The target is ferrous iron transport protein A from Hymenobacter.

Target sequence: MAASQSATTRRTANDLRPGESATVCCLKDPQMALKLLEMGCIPGTQVRLAGRAPLGDPLMLVLGDEEYTLSLRVSEAITIQLKD

Starting nanobody, numbered sequentially along its chain: EVQLLESGGGEVQPGGSLRLSCAASGFTLSNSAMSWYRQAPGKQREWVSVIVSGFPPSYAESVKGRFTISRDNAKNTLYLQMSSLRAEDTAVYYCVRLELKNGRPSGRAELYWGQGTLVTVKP

This is the structural model for those sequences.
Amino acid sequence: MAASQSATTRRTANDLRPGESATVCCLKDPQMALKLLEMGCIPGTQVRLAGRAPLGDPLMLVLGDEEYTLSLRVSEAITIQLKD
Amino acid sequence: EVQLLESGGGEVQPGGSLRLSCAASGFTLSNSAMSWYRQAPGKQREWVSVIVSGFPPSYAESVKGRFTISRDNAKNTLYLQMSSLRAEDTAVYYCVRLELKNGRPSGRAELYWGQGTLVTVKP
């Protein structure tokens, strides 16, 4: 609830606006880390939000230079921290 | 051809330290994303850490503050410095290279695994 103490609120992939691109900085305890890494979602990869389902979950992310598309649930997207 | 050779595993007391090494050949380590994974007996494989040049290392929460990933580019070698070791850190530790797609339309990160090195933390 009001647990904002010292918590670094780095933006995650779930915070992207439609069409917004950002660079992956780091991963925070992802439940599917092996899968994310295998799909190229690693520090330094560009990610862009292509869209969301009507209720906001899942997200459609484009990785790299428009080369790879990934559908992620919000619970997965919040583990992808962005560099700003 | 890509080769990864881990070493430095062994038995250690709780609270102790070990440094794992992963000697890489067949590619320039600093140009790749490098990672450590581990697998305890009877458990699923668990991601430990990843390092990419120009970005801060990332760690699983269970090891953050106790483990440090690093590399020595002159030796083409990846390291995992482990400290404050606990019984739950007992596992086979694997060095992993993550190579993003090259030359393939539907490419993913290709994962190249070492043979593993066993770390046993005594009860």

Every binding outcome here is computed from the interface of a predicted structure, so neither structures nor outcomes are measured.

## Round 1

What does V52E/P56A do in the binder's CDR2 loop?

It is predicted to impair binding severely. In the starting design, Val52 rests against target Pro43 and Pro56 against target Cys25, but the variant cannot be placed reliably. Glutamate brings a charge to a nonpolar contact and alanine relaxes the loop's backbone, so either could be responsible. The starting design remains the current lead.

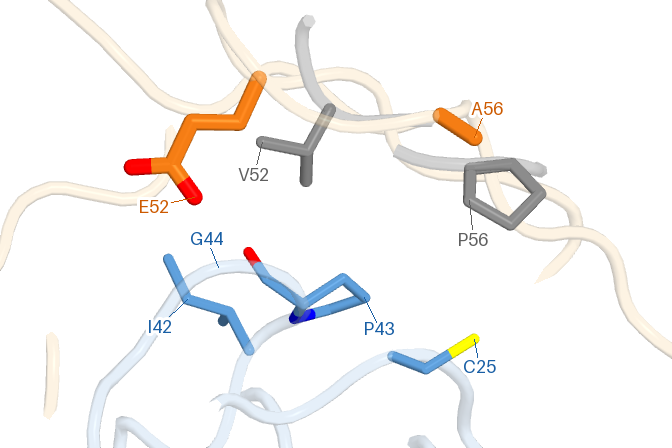
V52E/P56A near target Cys25 and Pro43, with old side chains in gray, new ones in orange and target residues in blue. In every panel, a dashed line is a polar contact in that particular model; the discussion ignores those that don't recur across predictions.

## Round 2

How does the binder fare with S35R/S58E/Y59N/L100Y?

It becomes a much poorer predicted binder, with no dependable bound position. In the current lead, Ser58 hydrogen-bonds to the backbone of target Leu27. Binder Ser35 grazes target Leu37, Tyr59 grazes target Leu27, and Leu100 grazes target Gly40 and Ile42. Losing the serine hydroxyl may matter, as may putting arginine beside a leucine.

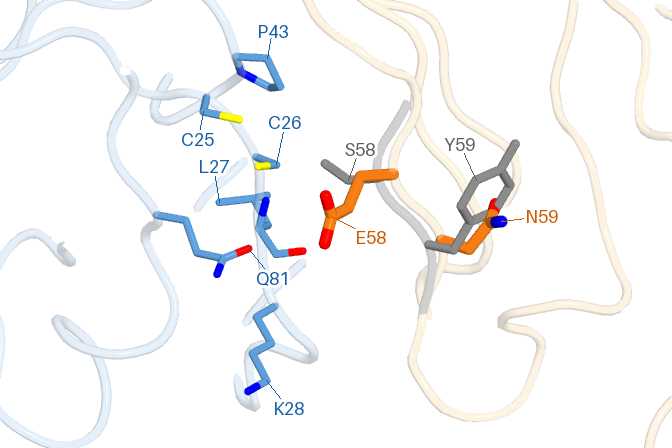
S58E and Y59N overlaid on the earlier pose, near target Cys26, Leu27 and Lys28.

## Round 3

What comes of the hydrophobic mutations A33M/P56I/S58I/R108F?

They are predicted to impair binding greatly, leaving the binder's placement uncertain. The isoleucines replace Pro56, which meets target Cys25, and Ser58, which bonds to target Leu27. Binder Ala33 and Arg108 only brush target Ile42 and Glu38, respectively. An isoleucine side chain cannot hydrogen-bond, which is one possible cause among several.

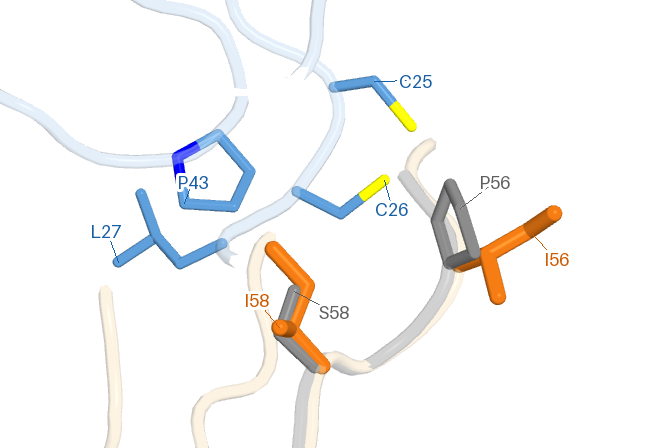
P56I and S58I overlaid on the earlier pose, beside target Cys25 and Leu27.

## Round 4

How does F55Y/S58D/K101R/A109H compare with the current lead?

It is a poorer predicted binder, and its own contacts are unresolved. In the lead, Phe55 lies across target Thr23, Cys25, Pro43 and Gly44. Binder Ala109 sits against target Glu38, their backbones hydrogen-bonded, while binder Lys101 has no consistent partner. Added polarity or bulk at the contacting positions may be the cost.

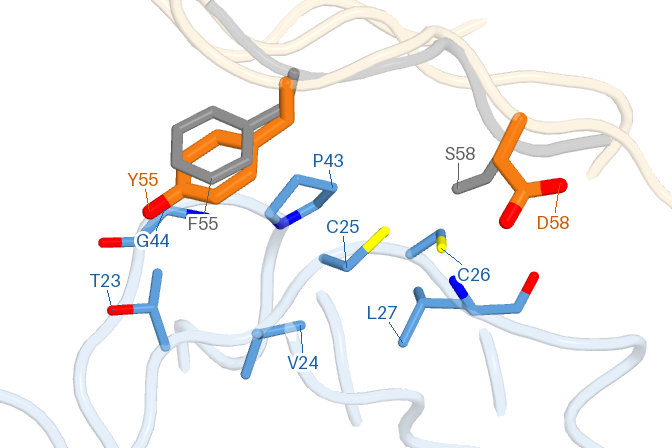
F55Y and S58D overlaid on the earlier pose, with target Cys25, Leu27 and Pro43.

## Round 5

What happens when F55W/A109L enlarges two nonpolar side chains?

The pair is predicted to impair binding, and no trustworthy complex emerges. Tryptophan may fit less well than Phe55 on the target patch around Cys25 and Pro43. Alternatively, leucine may crowd the spot where binder Ala109 makes its backbone bond with target Glu38.

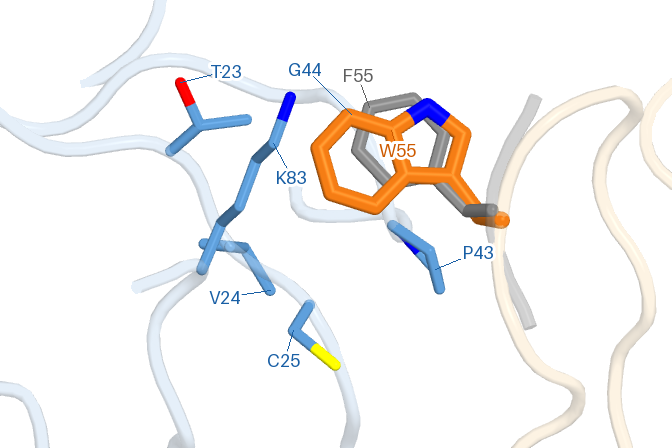
F55W beside target Thr23, Cys25, Pro43 and Gly44.

## Round 6

What is the effect of V52T/S58I/L98D/K101E?

The result is a far poorer predicted binder that lacks a clear binding mode. Binder Leu98 normally leans on target Leu37, where burying an aspartate would probably be costly. The mutations also make binder position 52 more polar beside target Pro43 and remove the hydroxyl facing target Leu27. Binder Lys101 has no stable contact to lose.

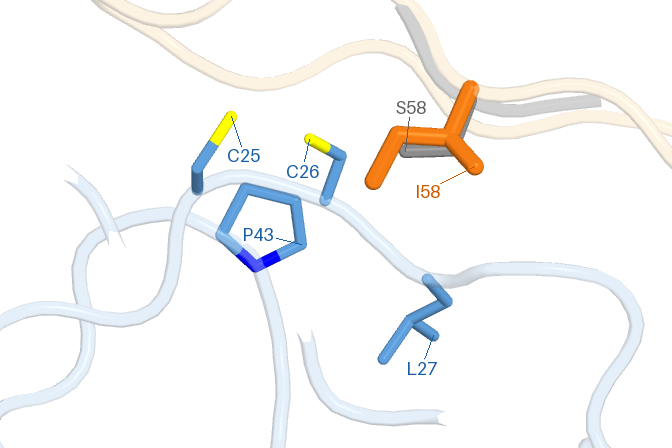
S58I overlaid on the earlier pose, next to target Cys26 and Leu27.

## Round 7

How do the aromatic mutations V52Y/A109W perform?

They are predicted to impair binding sharply. The lead uses compact residues here, Val52 against target Pro43 and Ala109 against target Glu38. Large rings could hold the two surfaces apart, although the variant's position is too uncertain to show a particular clash.

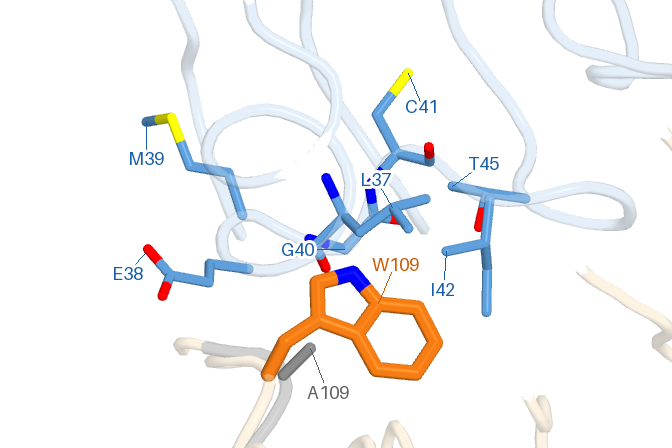
A109W overlaid on the earlier pose, near target Glu38, Met39 and Gly40.

## Round 8

Where does P56A/S58D leave the design?

It is a much poorer predicted binder, without a settled place on the target. Alanine removes the proline ring that meets target Cys25. Aspartate, unlike serine, normally cannot donate a side-chain hydrogen bond, and may suit the backbone of target Leu27 badly. Both mutations appear in earlier setbacks, but always in company.

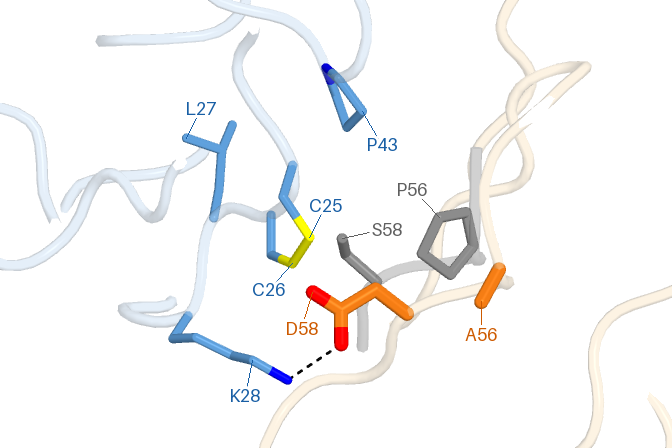
P56A/S58D beside target Cys25, Cys26 and Leu27.

## Round 9

What follows from F55Q/L98G?

This pair is predicted to impair binding heavily, and the new contacts cannot be assigned. Glutamine replaces the ring covering target Cys25 and Pro43, while glycine deletes the side chain that reaches target Leu37. Loss of hydrophobic contact at either site is a reasonable explanation.

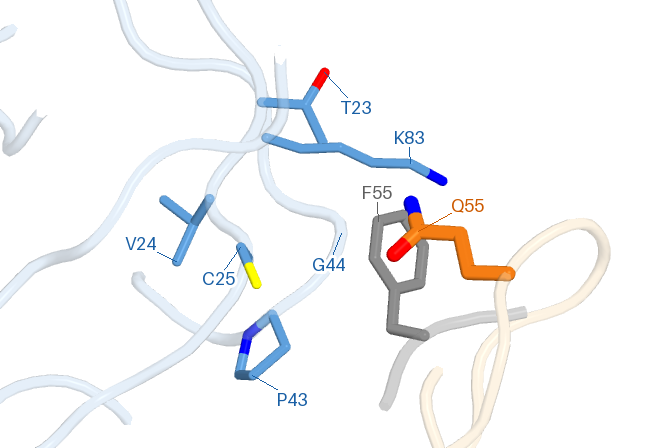
F55Q near target Thr23, Cys25 and Pro43.

## Round 10

How does F55Y/S58D behave without the other mutations of round 4?

It is a far poorer predicted binder than the current lead, again with no reliable placement. The extra hydroxyl near target Cys25 and Pro43, the charge near target Leu27, or both may be unwelcome. The drop is milder in round 4, hinting that K101R/A109H offsets some of it, though the contacts do not say how.

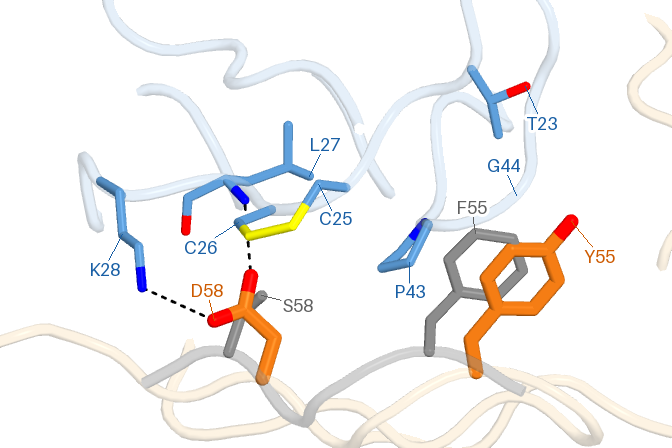
F55Y/S58D with target Cys25, Leu27, Pro43 and Gly44.

## Round 11

What do the charged mutations F55R/G107D bring?

They are predicted to impair binding strongly, and the complex is poorly defined. Arginine puts a charge where binder Phe55 covers the uncharged target surface around Cys25 and Pro43. Binder Gly107 only skims target Tyr68, but aspartate there could also restrict the shape of the CDR3 loop.

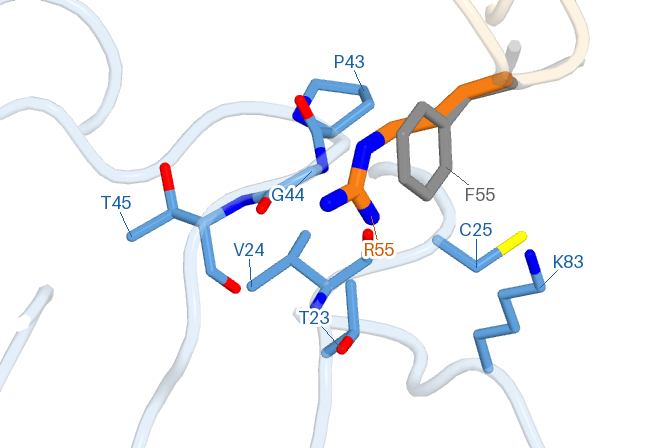
F55R overlaid on the earlier pose, by target Thr23, Cys25 and Pro43.

## Round 12

How does V52N/F55G/R108L/L111Y turn out?

It gives a much poorer predicted binder whose orientation is in doubt. Binder Val52 and Phe55 both touch target Pro43, so replacing them with asparagine and glycine probably uncovers that residue. The other mutations alter the surroundings of target Glu38, which binder Leu111 contacts firmly and Arg108 faintly. No mutation so far is carried forward.

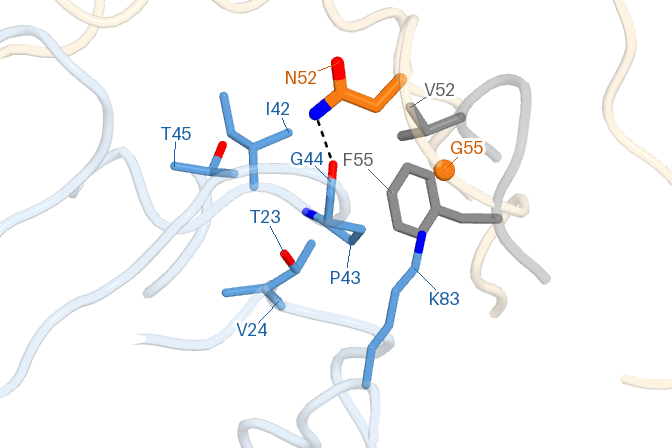
V52N and F55G near target Ile42, Pro43 and Gly44.

## Round 13

What does L98I/G107H do in CDR3?

It is predicted to improve binding greatly, and the variant becomes the current lead. Binder Ile98 keeps leucine's contact with target Leu37 and also reaches target Ile42. Binder His107 lightly touches target Glu38 and Met39, whereas glycine skims target Tyr68.

Isoleucine branches closer to the backbone than leucine, which may let it fill this hydrophobic site more snugly. Histidine could also help by narrowing the shapes the loop adopts. Because the mutations arrive together, the gain belongs to the pair.

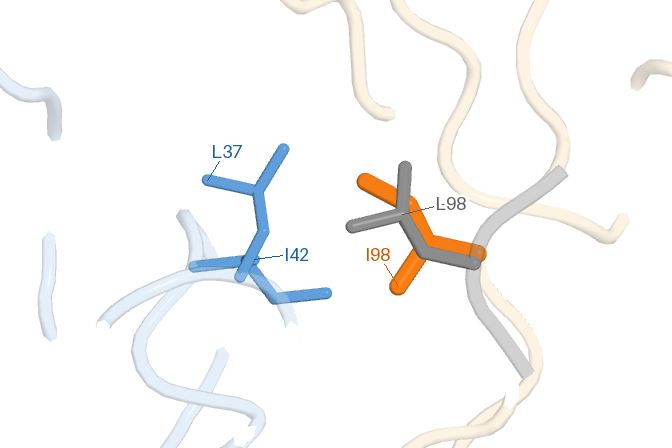
L98I beside target Leu37 and Ile42.

## Round 14

What happens when N102R/R108K is added to this lead?

The variant is a far poorer predicted binder and is not kept. In the current lead, Arg108 lies against target Met39 and Tyr68, while its replacement lysine only grazes target Glu38 and Met39. Lysine keeps the charge but lacks arginine's flat guanidinium group, which may suit those methionine and tyrosine side chains. Binder position 102 has no steady contact before or after, though an indirect effect remains possible.

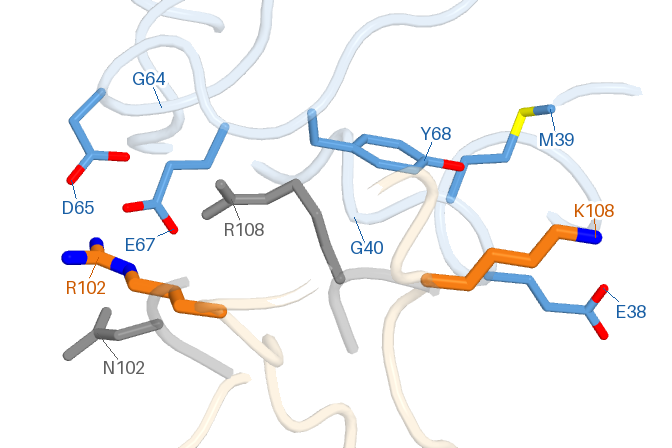
N102R/R108K with target Glu38, Met39 and Tyr68.

## Round 15

How does the design respond to S58Q/S106L/H107G/A109H?

These mutations are predicted to impair binding severely, leaving no credible bound arrangement. In the lead, Ser58 nestles against target Leu27 and Ala109 against target Glu38, each bonding to the target's backbone. Larger residues may disrupt those close approaches. The variant also reverses G107H and changes binder Ser106, which brushes target Tyr68, so the cause is not isolated.

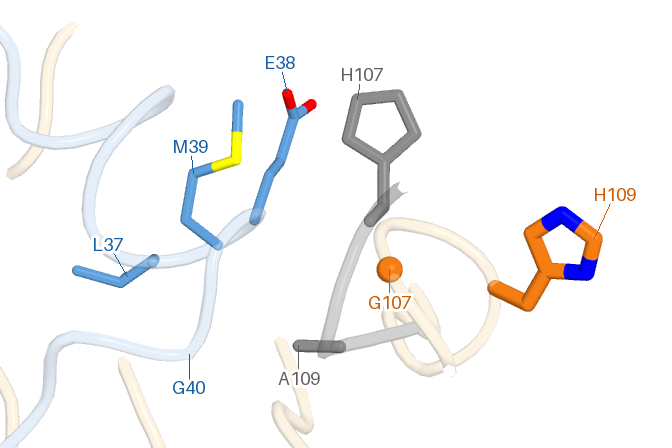
H107G and A109H overlaid on the earlier pose, near target Glu38 and Met39.

## Round 16

What is the outcome of P105G/A109V?

It is a much poorer predicted binder, so the current lead stands. Binder Val109 contacts target Glu38 and Met39 but lacks alanine's backbone hydrogen bond to Glu38. Binder Gly105 gives up proline's faint touch on target Tyr68. Elsewhere, packing is lost between binder Tyr37 and target Leu37, and between binder Ser58 and target Leu27. A looser loop and a shifted interface could account for the drop.

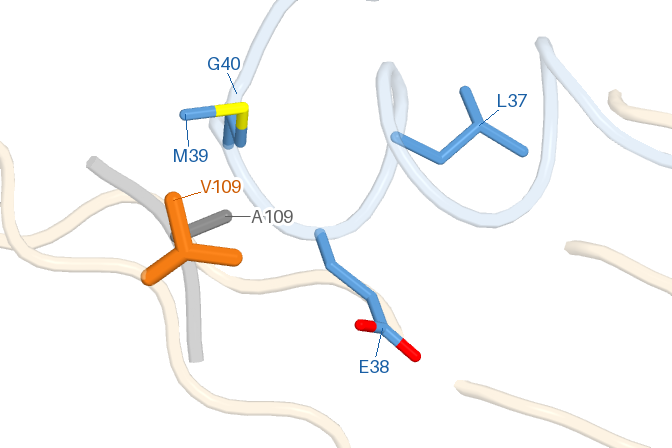
A109V beside target Glu38 and Met39.

## Round 17

What about F55M/L100V/P105G/A109V?

This combination is a better predicted binder and becomes the current lead. Binder Met55 retains phenylalanine's contacts with target Cys25, Pro43 and Gly44, but not Thr23. Binder Val100 only grazes target Gly40 and Ile42, where Leu100 sits firmly in the previous lead.

As in round 16, Val109 meets target Glu38 and Met39 without the backbone bond, Gly105 has no steady partner, and binder Tyr37 loses target Leu37. This time, however, binder His107 hydrogen-bonds to the backbone of target Met39 and settles against target Tyr68.

Only F55M/L100V separates the two rounds, so that pair turns a loss into a gain in this setting. Flexible methionine or smaller valine may let the loops reseat and bring His107 into play, but their separate roles are unknown.

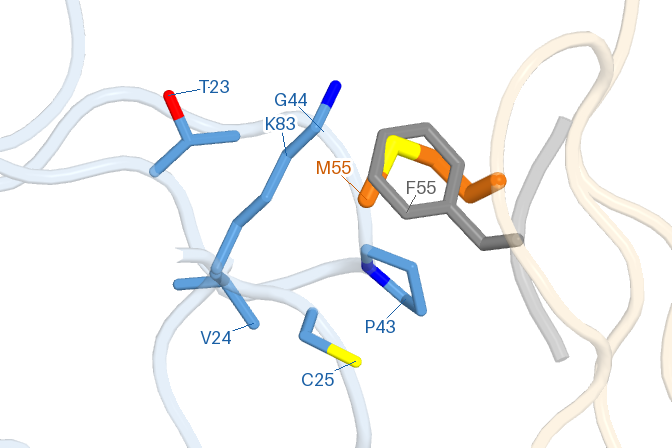
F55M near target Cys25, Pro43 and Gly44.

## The resulting design

Which design comes out best overall?

It is the round 17 variant, F55M/L98I/L100V/P105G/G107H/A109V relative to the start. It is a far better predicted binder than the starting nanobody, although its modelled interface is only moderately confident.

Final sequence: EVQLLESGGGEVQPGGSLRLSCAASGFTLSNSAMSWYRQAPGKQREWVSVIVSGMPPSYAESVKGRFTISRDNAKNTLYLQMSSLRAEDTAVYYCVRIEVKNGRGSHRVELYWGQGTLVTVKP

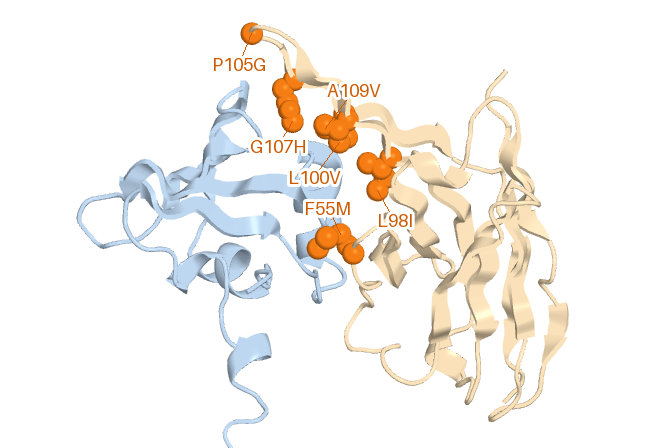
The whole final complex, with the target in pale blue, the binder in pale orange and side chains that differ from the start as orange spheres.

## What the target wants

Which features do the predictions favor?

They favor well-fitted nonpolar side chains, supported by hydrogen bonds to the target's backbone. In the binder's CDR2, compact Val50 and Val52 meet target Pro43, and Met55 covers the target patch of Cys25, Pro43 and Gly44. Small, polar Ser58 bonds to target Leu27. Every variant replacing Val52 or Ser58 fares worse, although each carries other mutations too.

In CDR3, the predictions favor aliphatic Ile98 against target Leu37, together with His107, whose polar ring suits a site by target Met39 and Tyr68. Binder Val109 and Leu111 lie against target Glu38. Context matters here, since P105G/A109V is part of a gain only alongside F55M/L100V.

The unmutated framework also carries much of the interface. Binder Trp47 spreads its ring over target Leu27 through Pro30, Ala33 and Leu37, and binder Tyr37 meets target Leu34. The backbones of binder Trp47 and Glu61 bond to those of target Pro30 and Lys28, respectively.

What do they suggest avoiding?

Judging from combined mutations, the predictions disfavor charge at binder positions 52, 55, 58 and 98, glycine at 55 or 98, and bulky rings at 52 or 109. They also argue for caution in replacing binder Arg108, even with lysine.